# Mutational analysis of a minibinder against UPF0102 protein Q7A_998

The target was Q7A_998, a UPF0102 family protein from Pseudomonadota. Its binding site comprised a strand near the C terminus, the loop following it, and an adjoining surface of strands and helices.

Target sequence: MAEHLHSGRQAEQLACDYLKKQGLKLIQRNFHCRRGEIDLIMQDGKTLVFIEVRYRRNAYHGSALESITGSKQSRIIITAQHYLMQSGWSDNCRFDAIAITATQPDQILWIRDAFQLN

Starting minibinder, 89 residues: SKKKRYLVIIHDKRLRGKVLDILKENGVQEVQQIHEPPEEILKYSKNLNESTVVLLLKIKDEERLKKIKEAIKKLPGSEKVEIKEMELQ

Computed backbone of the complex, before any changes:
């Protein structure tokens, strides 16, 4: 499994499977608009969760979440706002991140509320 | 088995990524970032500022906590990172 964890699609699947085991329900994968893409949209009870999946091949190349630029966060937020308008979702939402380092075993960290809407 | 709650308080947001890496490398699988700490959390640190990051996590294994503390001490700027056990109610 870890030896094939070398693409964003495989990292997304691992994150999705992990979060399902934590009780989240998958709503949609790879939602996009002209401004960006959201890797996973899931539901945690009454809360809609937008999830960014970050992957790196090993720990040497720095943090998967270290120094995410403000422009990347802005694109994720804008894309989530488009989703909210299209879906009509009116309850709570939040932004989470999943950081994956491909090691033996894989290191997975779920960061709840990793960033917020302005 | 009973997990204890800890606050990791990072007074320089530039250290957030390095601290998260340490947590992940030492087997922590979940943290909650707290953006507007309530009074119950503010009592654990007095010098919060706009660069402060507050992470809530649960650890059952005291050996893991010890390893995390040792790894954090090796960071440049480690004096800006506090770990506090939240008291039971």
């Amino acid at each position: 499994m870890a030896e094939h964890l070398h693409s964003g699609r495989q990292a997304e699947q691992l994150a999705c499977d992990y979060l399902k085991k934590q009780g989240l329900k998958l709503i949609q994968r790879n939602f996009h608009c002209r401004r960006g893409e959201i890797d996973l949209i899931m539901q945690d009870g009454k809360t809609l969760v937008f999830i960014e999946v970050r992957y790196r091949r090993n720990a040497y190349h720095g943090s998967a979440l270290e120094s995410i630029t403000g422009s990347k966060q802005s694109r994720i937020i804008i894309t989530a706002q488009h989703y909210l308008m299209q879906s009509g979702w009116s309850d709570n939402c939040r932004f989470d991140a999943i950081a994956i380092t491909a090691t033996q075993p894989d290191q997975i960290l779920w960061i709840r509320d990793a960033f917020q809407l302005n | 088995s009973k997990k204890k709650r800890y606050l990791v308080i990072i007074h320089d947001k530039r250290l957030r990524g390095k601290v998260l890496d340490i947590l992940k490398e030492n087997g922590v699988q979940e943290v909650q970032q707290i953006h507007e700490p309530p009074e119950e959390i503010l009592k654990y640190s007095k010098n919060l500022n706009e660069s402060t990051v507050v992470l809530l996590l649960k650890i059952k294994d005291e050996e893991r906590l010890k390893k995390i503390k040792e790894a954090i001490k090796k960071l440049p700027g480690s004096e800006k990172v506090e770990i506090k056990e939240m008291e039971l109610q």

In the starting complex, binder strand 2 paired with the target backbone at W110 and R112, while binder helix 1 lay across target residues including R56, S63, L109 and I111. All structures and outcomes described here were predicted computationally, and none was tested by experiment. Each variant was made from the running best and compared with it.

## E30N

Binder E30, in strand 2, rested against target W110 and R112 and formed a salt bridge with the arginine. Under E30N, predicted affinity for the target went down sharply, and the starting design remained the running best. The variant could not be placed reliably on the target. Asparagine is shorter than glutamate and uncharged, so loss of the salt bridge was a plausible cause.

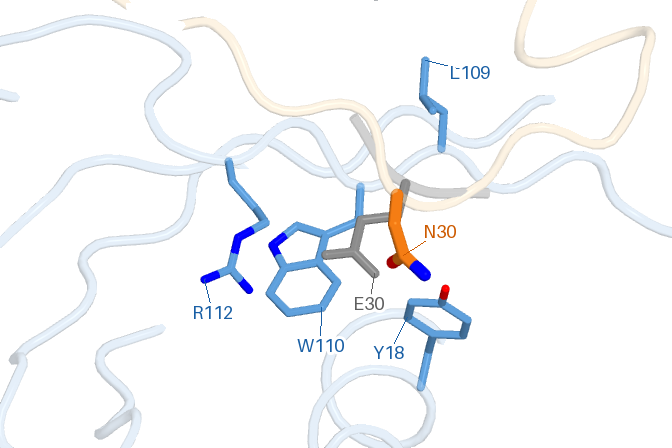
E30N overlaid on the earlier design's pose, with the old side chain in gray, the new one in orange, and target Y18, L109, W110 and R112 in blue. Here and below, any dashes link polar atoms that lie close in one sampled model; the text follows the consensus of the predictions, so the two can differ.

## V8I

V8, in binder strand 1, made no persistent contact with the target. The binder with V8I roughly matched the running best in predicted binding and was not kept. Isoleucine also stayed clear of the target, and its extra carbon appeared to be tolerated.

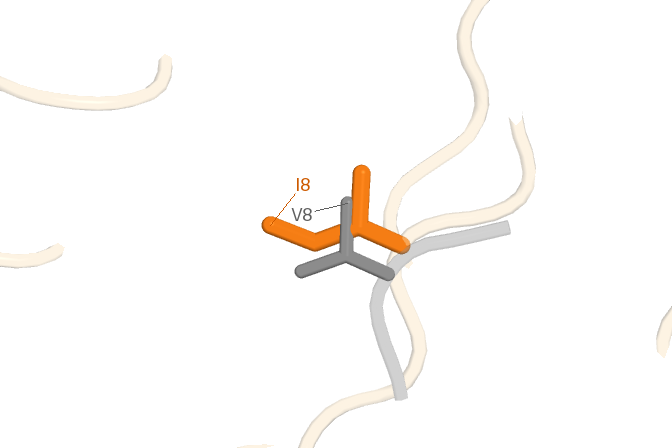
V8I, with no target residue near enough to be drawn.

## L20I

L20, in binder helix 1, lay against the hydrophobic target residues L109 and I111. With L20I in place, predicted binding fell, so leucine was retained. Isoleucine reached the same residues, and binder V28 gained contact with L109, so the contacts did not explain the decline. A β-branched side chain may have suited the helix less well.

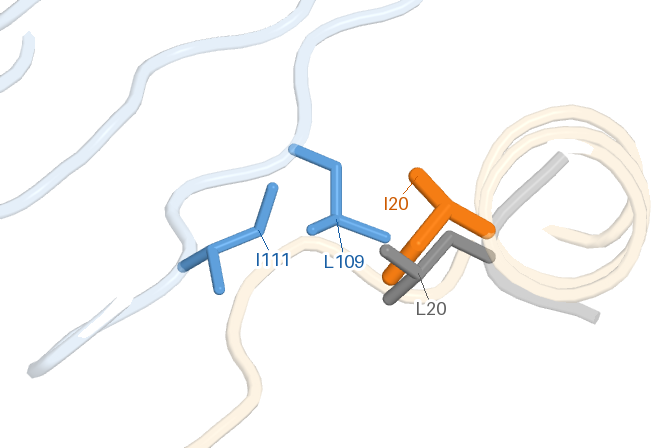
L20I beside target L109 and I111.

## G17N

G17, also in binder helix 1, only grazed target S63 and E66. Under G17N, modelled affinity went up, and the variant became the running best. Asparagine packed against target L65 and hydrogen-bonded to its backbone. The gain probably came from extending a polar side chain into space that glycine had left empty.

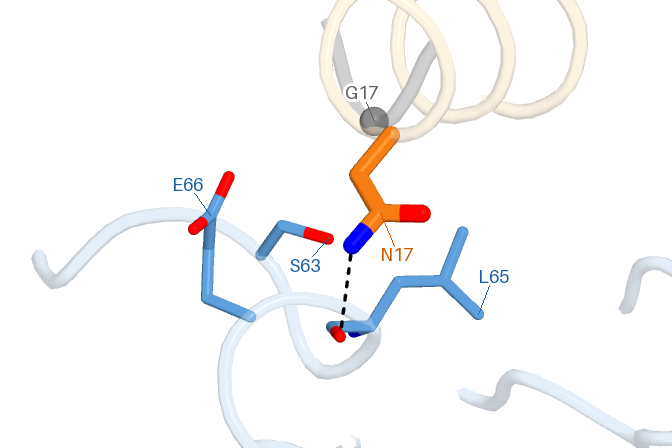
G17N with target S63, L65 and E66.

## Q32L

Q32, in binder strand 2, formed hydrogen bonds with target R112 and D113. The binder with Q32L was predicted to underperform the running best by a wide margin and was discarded. Leucine lay against R112 without those bonds, and binder V31 lost a contact with target L109. A nonpolar side chain seemed a poor partner for this charged patch.

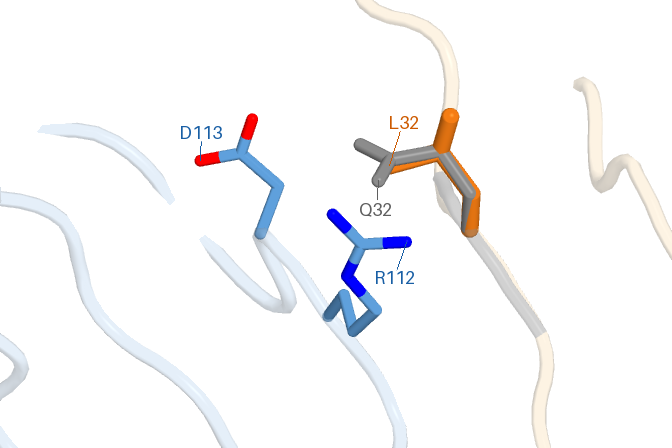
Q32L facing target R112 and D113.

## R16M

R16, in binder helix 1, hydrogen-bonded to the backbone of target A114. With R16M in place, computed binding stayed about level, and arginine was kept. Methionine found no lasting partner, while binder K24 and V31 lost contact with target A99 and L109, respectively. These interactions apparently contributed little on balance.

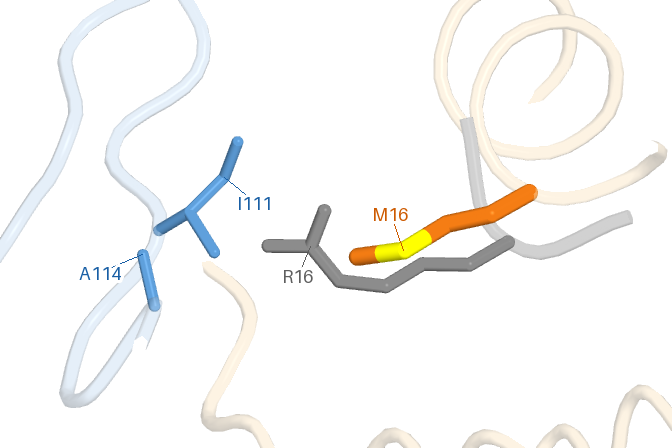
R16M near target I111 and A114.

## L20S + Q33D

In the running best, helix residue L20 touched target L65, L109 and I111, and strand residue Q33 shared a backbone hydrogen bond with target R112. Under L20S + Q33D, predicted affinity went down steeply, and neither mutation was kept. No dependable binding arrangement emerged. Serine may have left the hydrophobic patch uncovered, or aspartate may have been repelled by target D113, but their effects could not be separated.

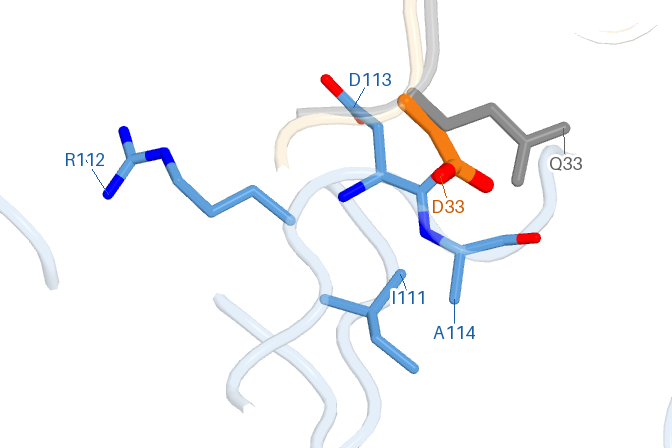
Q33D overlaid on the earlier design's pose, with target I111, R112, D113 and A114.

## E30I

Binder E30 still lay against target W110 and paired with the charge of R112. The binder with E30I fell far short of the running best in predicted binding and was set aside. Its position on the target was uncertain. Isoleucine generally suits strands, but hydrophobic bulk apparently could not stand in for the carboxylate.

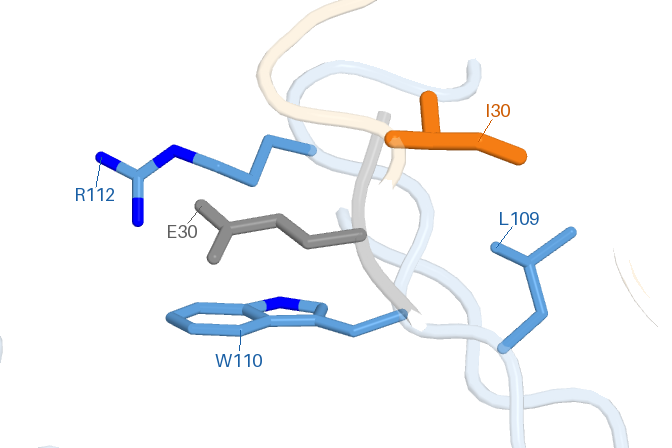
E30I overlaid on the earlier design's pose, near target L109, W110 and R112.

## E30D

This mutation shortened binder E30, the partner of target W110 and R112, by one methylene group. With E30D in place, modelled binding fell, and glutamate was retained. Aspartate preserved the salt bridge and the W110 contact but no longer packed against R112, which also lost its hydrogen bond to binder Q32. The decline was milder than with asparagine or isoleucine, suggesting that charge mattered most and that length also contributed.

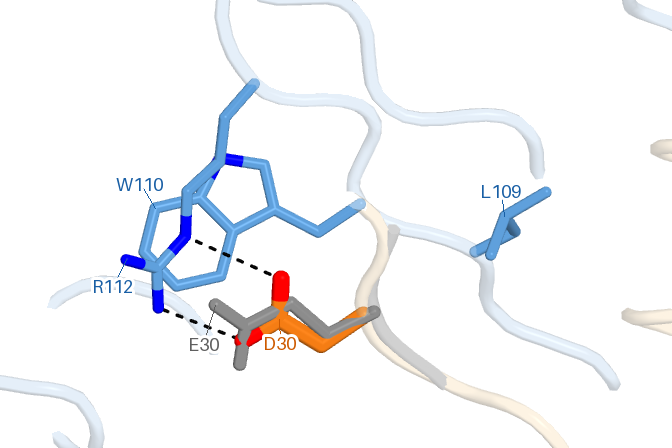
E30D with target L109, W110 and R112.

## E25N + L56A

E25, in binder helix 1, only brushed target Q107, and L56, in binder strand 3, had no regular contact with the target. Under E25N + L56A, predicted affinity went up, and both mutations joined G17N in the running best.

The contacts did not account for the gain. N25 remained marginal, A56 stayed off the interface, and binder K24 and V31 lost their packing against target A99 and L109. Altered charge or a shift within the binder's fold might have helped, but neither mutation could be credited alone.

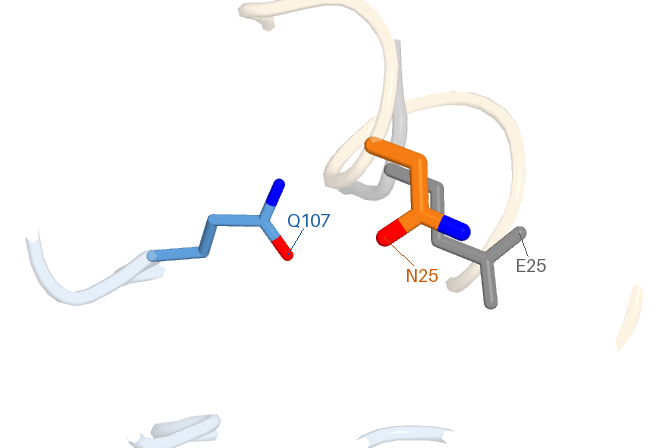
E25N beside target Q107.

## V31A

V31, in binder strand 2, paired through its backbone with target W110 and R112 and rested its side chain on I111. The binder with V31A greatly underperformed the running best in the prediction, so valine was kept. Alanine preserved the backbone hydrogen bonds but lost I111. Strand pairing alone thus seemed insufficient, and alanine's weaker preference for strands may have added to the cost.

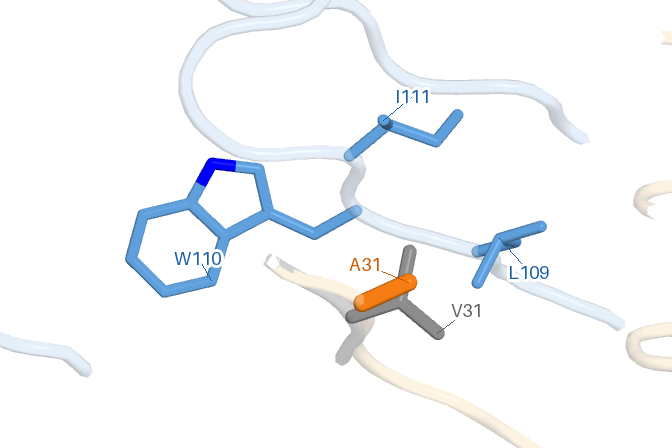
V31A with target L109, W110 and I111.

## Q32L on the G17N + E25N + L56A background

Binder Q32 now packed against target R112 as well as hydrogen-bonding to R112 and D113. With Q32L in place, predicted binding fell, though less steeply than before, and the mutation was again dropped. Leucine retained only the packing. A loss on both backgrounds strengthened the inference that the hydrogen bonds mattered.

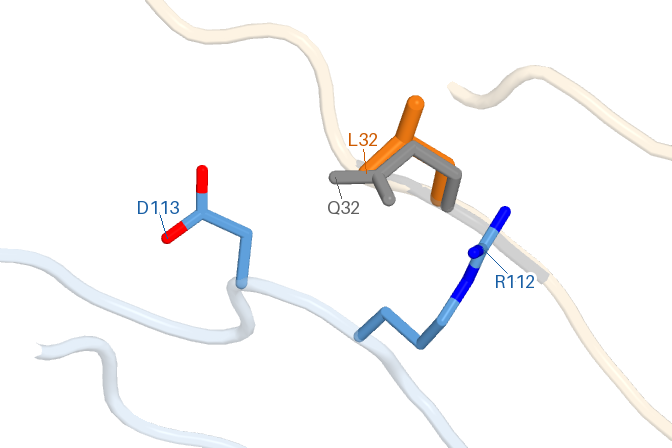
Q32L alongside target R112 and D113.

## K2E

K2, in the binder's N-terminal loop, had no stable partner on the target. Under K2E, computed affinity held essentially steady, and the running best was unchanged. Glutamate found no partner either, so the reversed charge was probably too remote to matter.

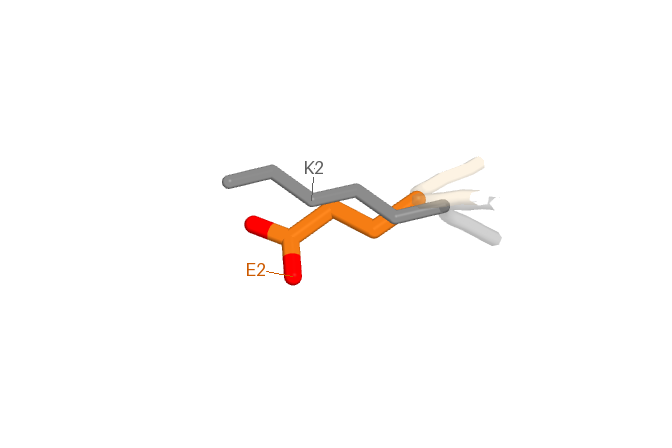
K2E, with no target residue within drawing distance.

## Q33V

Binder Q33, in strand 2, met target R112 through a hydrogen bond between their backbones. The binder with Q33V was predicted to be about on a par with the running best and was not adopted. Valine kept that bond and added contact with target D113. An interaction made by the backbone would plausibly tolerate another side chain suited to a strand.

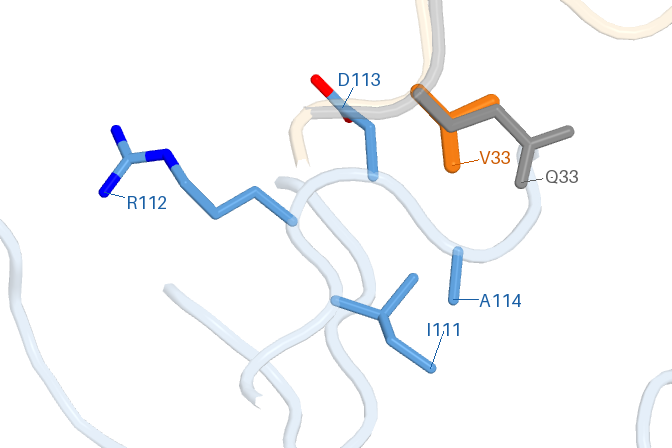
Q33V with target I111, R112, D113 and A114.

## N25V

N25, introduced earlier into binder helix 1, made only glancing contact with target Q107. With N25V in place, modelled binding stayed roughly level, and asparagine remained. Valine was just as peripheral. Elsewhere, binder H35 gained contact with target F115, and binder K24 came close to the similarly charged target R56. These shifts may have been minor or may have offset each other.

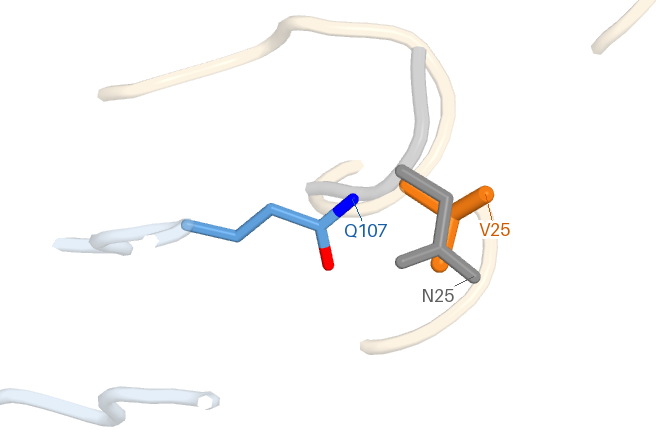
N25V beside target Q107.

## E30R

This mutation reversed the charge of binder E30, which lay on target W110 and formed the salt bridge with R112. Under E30R, predicted affinity went down sharply, and the variant was rejected. No trustworthy placement on the target was obtained. Arginine presumably replaced attraction to R112 with repulsion, although the neutral replacements suggested that losing the negative charge was damaging enough.

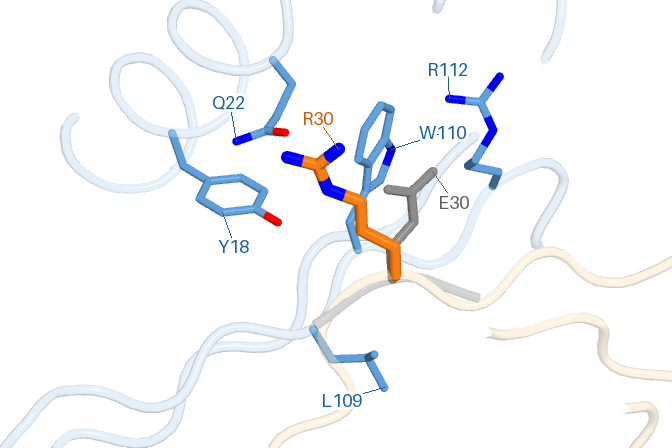
E30R overlaid on the earlier design's pose, with target Y18, Q22, L109, W110 and R112.

## E30D on the G17N + E25N + L56A background

On this background, binder E30 had the same packing against target W110 and R112 and the same salt bridge. The binder with E30D underperformed the running best in computed binding and was not carried forward. Aspartate again kept the salt bridge and the W110 contact, while its packing against R112 and the bond from binder Q32 to R112 disappeared. Renewed contact between binder V31 and target L109 evidently did not make up for the shorter reach.

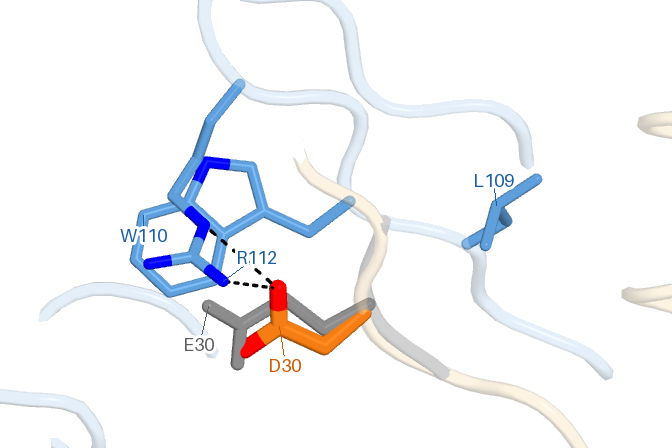
E30D near target L109, W110 and R112.

## L20M + Q32N

Binder L20 covered target L65, L109 and I111 from helix 1, and binder Q32 hydrogen-bonded to target R112 and D113 from strand 2. With L20M + Q32N in place, predicted binding fell steeply, and both mutations were discarded. Methionine kept leucine's partners, whereas the shorter asparagine scarcely reached R112 and D113. This pointed toward the lost hydrogen bonds, but a cost from methionine could not be excluded.

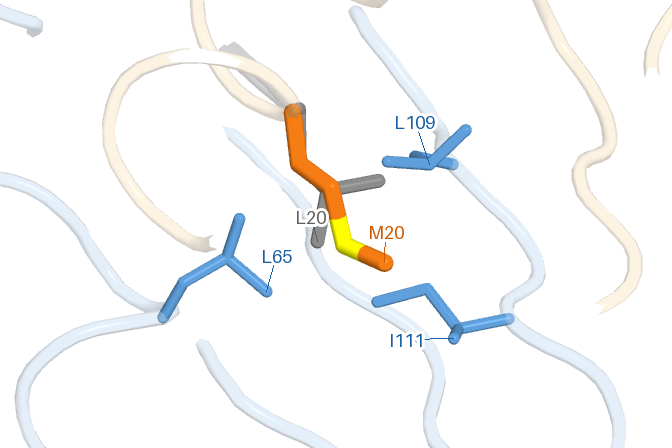
L20M with target L65, L109 and I111.

## K24M

K24, in binder helix 1, hydrogen-bonded to target T101 and lay along Q107, I108 and L109. Under K24M, predicted affinity went up, and the variant became the running best. Methionine gave up the T101 bond and the I108 contact and settled against A99, Q107 and L109. An uncharged, flexible chain probably suited this largely nonpolar surface better. It also removed a positive charge that had approached target R56 in some earlier structures.

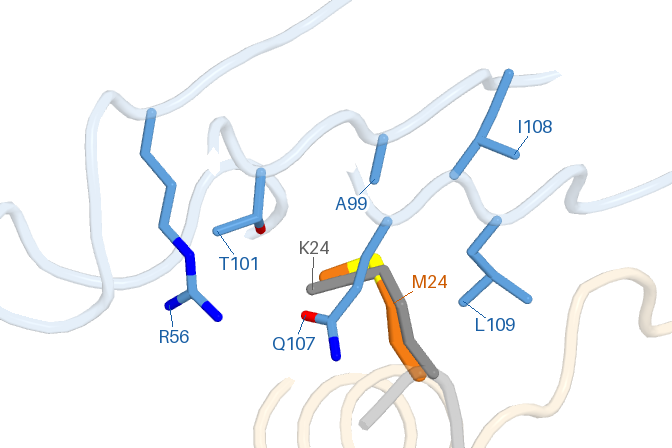
K24M among target R56, A99, T101, Q107, I108 and L109.

## The design with G17N + K24M + E25N + L56A

The best design overall combined these four mutations. Its interface was modelled with confidence, and it was predicted to bind far better than the starting design.

Final sequence: SKKKRYLVIIHDKRLRNKVLDILMNNGVQEVQQIHEPPEEILKYSKNLNESTVVLALKIKDEERLKKIKEAIKKLPGSEKVEIKEMELQ

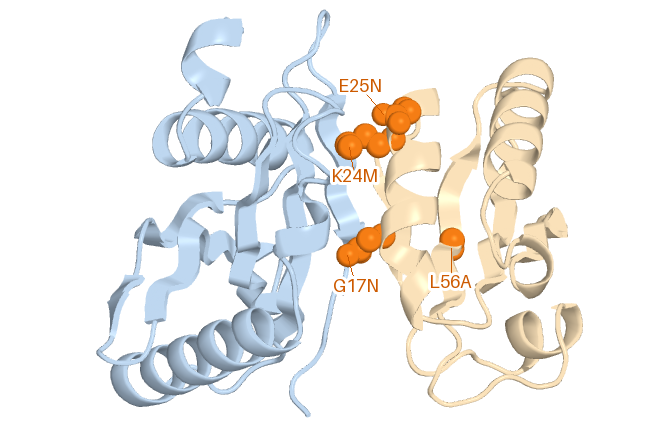
The final complex, with the target in pale blue, the binder in pale orange, and side chains that differ from the start as orange spheres.

For this target, the predictions favored a binder strand paired with the backbone of W110 and R112 and supported by particular side chains. Binder position 30 called for glutamate, with both the charge and the length to engage target R112. Position 31 favored valine, large enough to reach target I111, and position 32 favored glutamine, whose amide could bond to target R112 and D113.

On the binder helix, the predictions favored asparagine at 17 for the backbone of target L65, leucine at 20 against L65 and L109, and methionine at 24 against A99 and L109. Binder D21 kept its salt bridge with target R56, and binder H35 its bond to the backbone of D113, but neither was varied. E25N + L56A was favored as a pair, for reasons that remained unclear.

The substitutions tried singly at binder positions 2, 8, 16, 25 and 33 made little predicted difference. The changes to avoid, according to the predictions, were neutralizing, reversing or shortening the acid at 30, trimming the valine at 31, removing the hydrogen bonds at 32, and exchanging leucine for isoleucine at 20.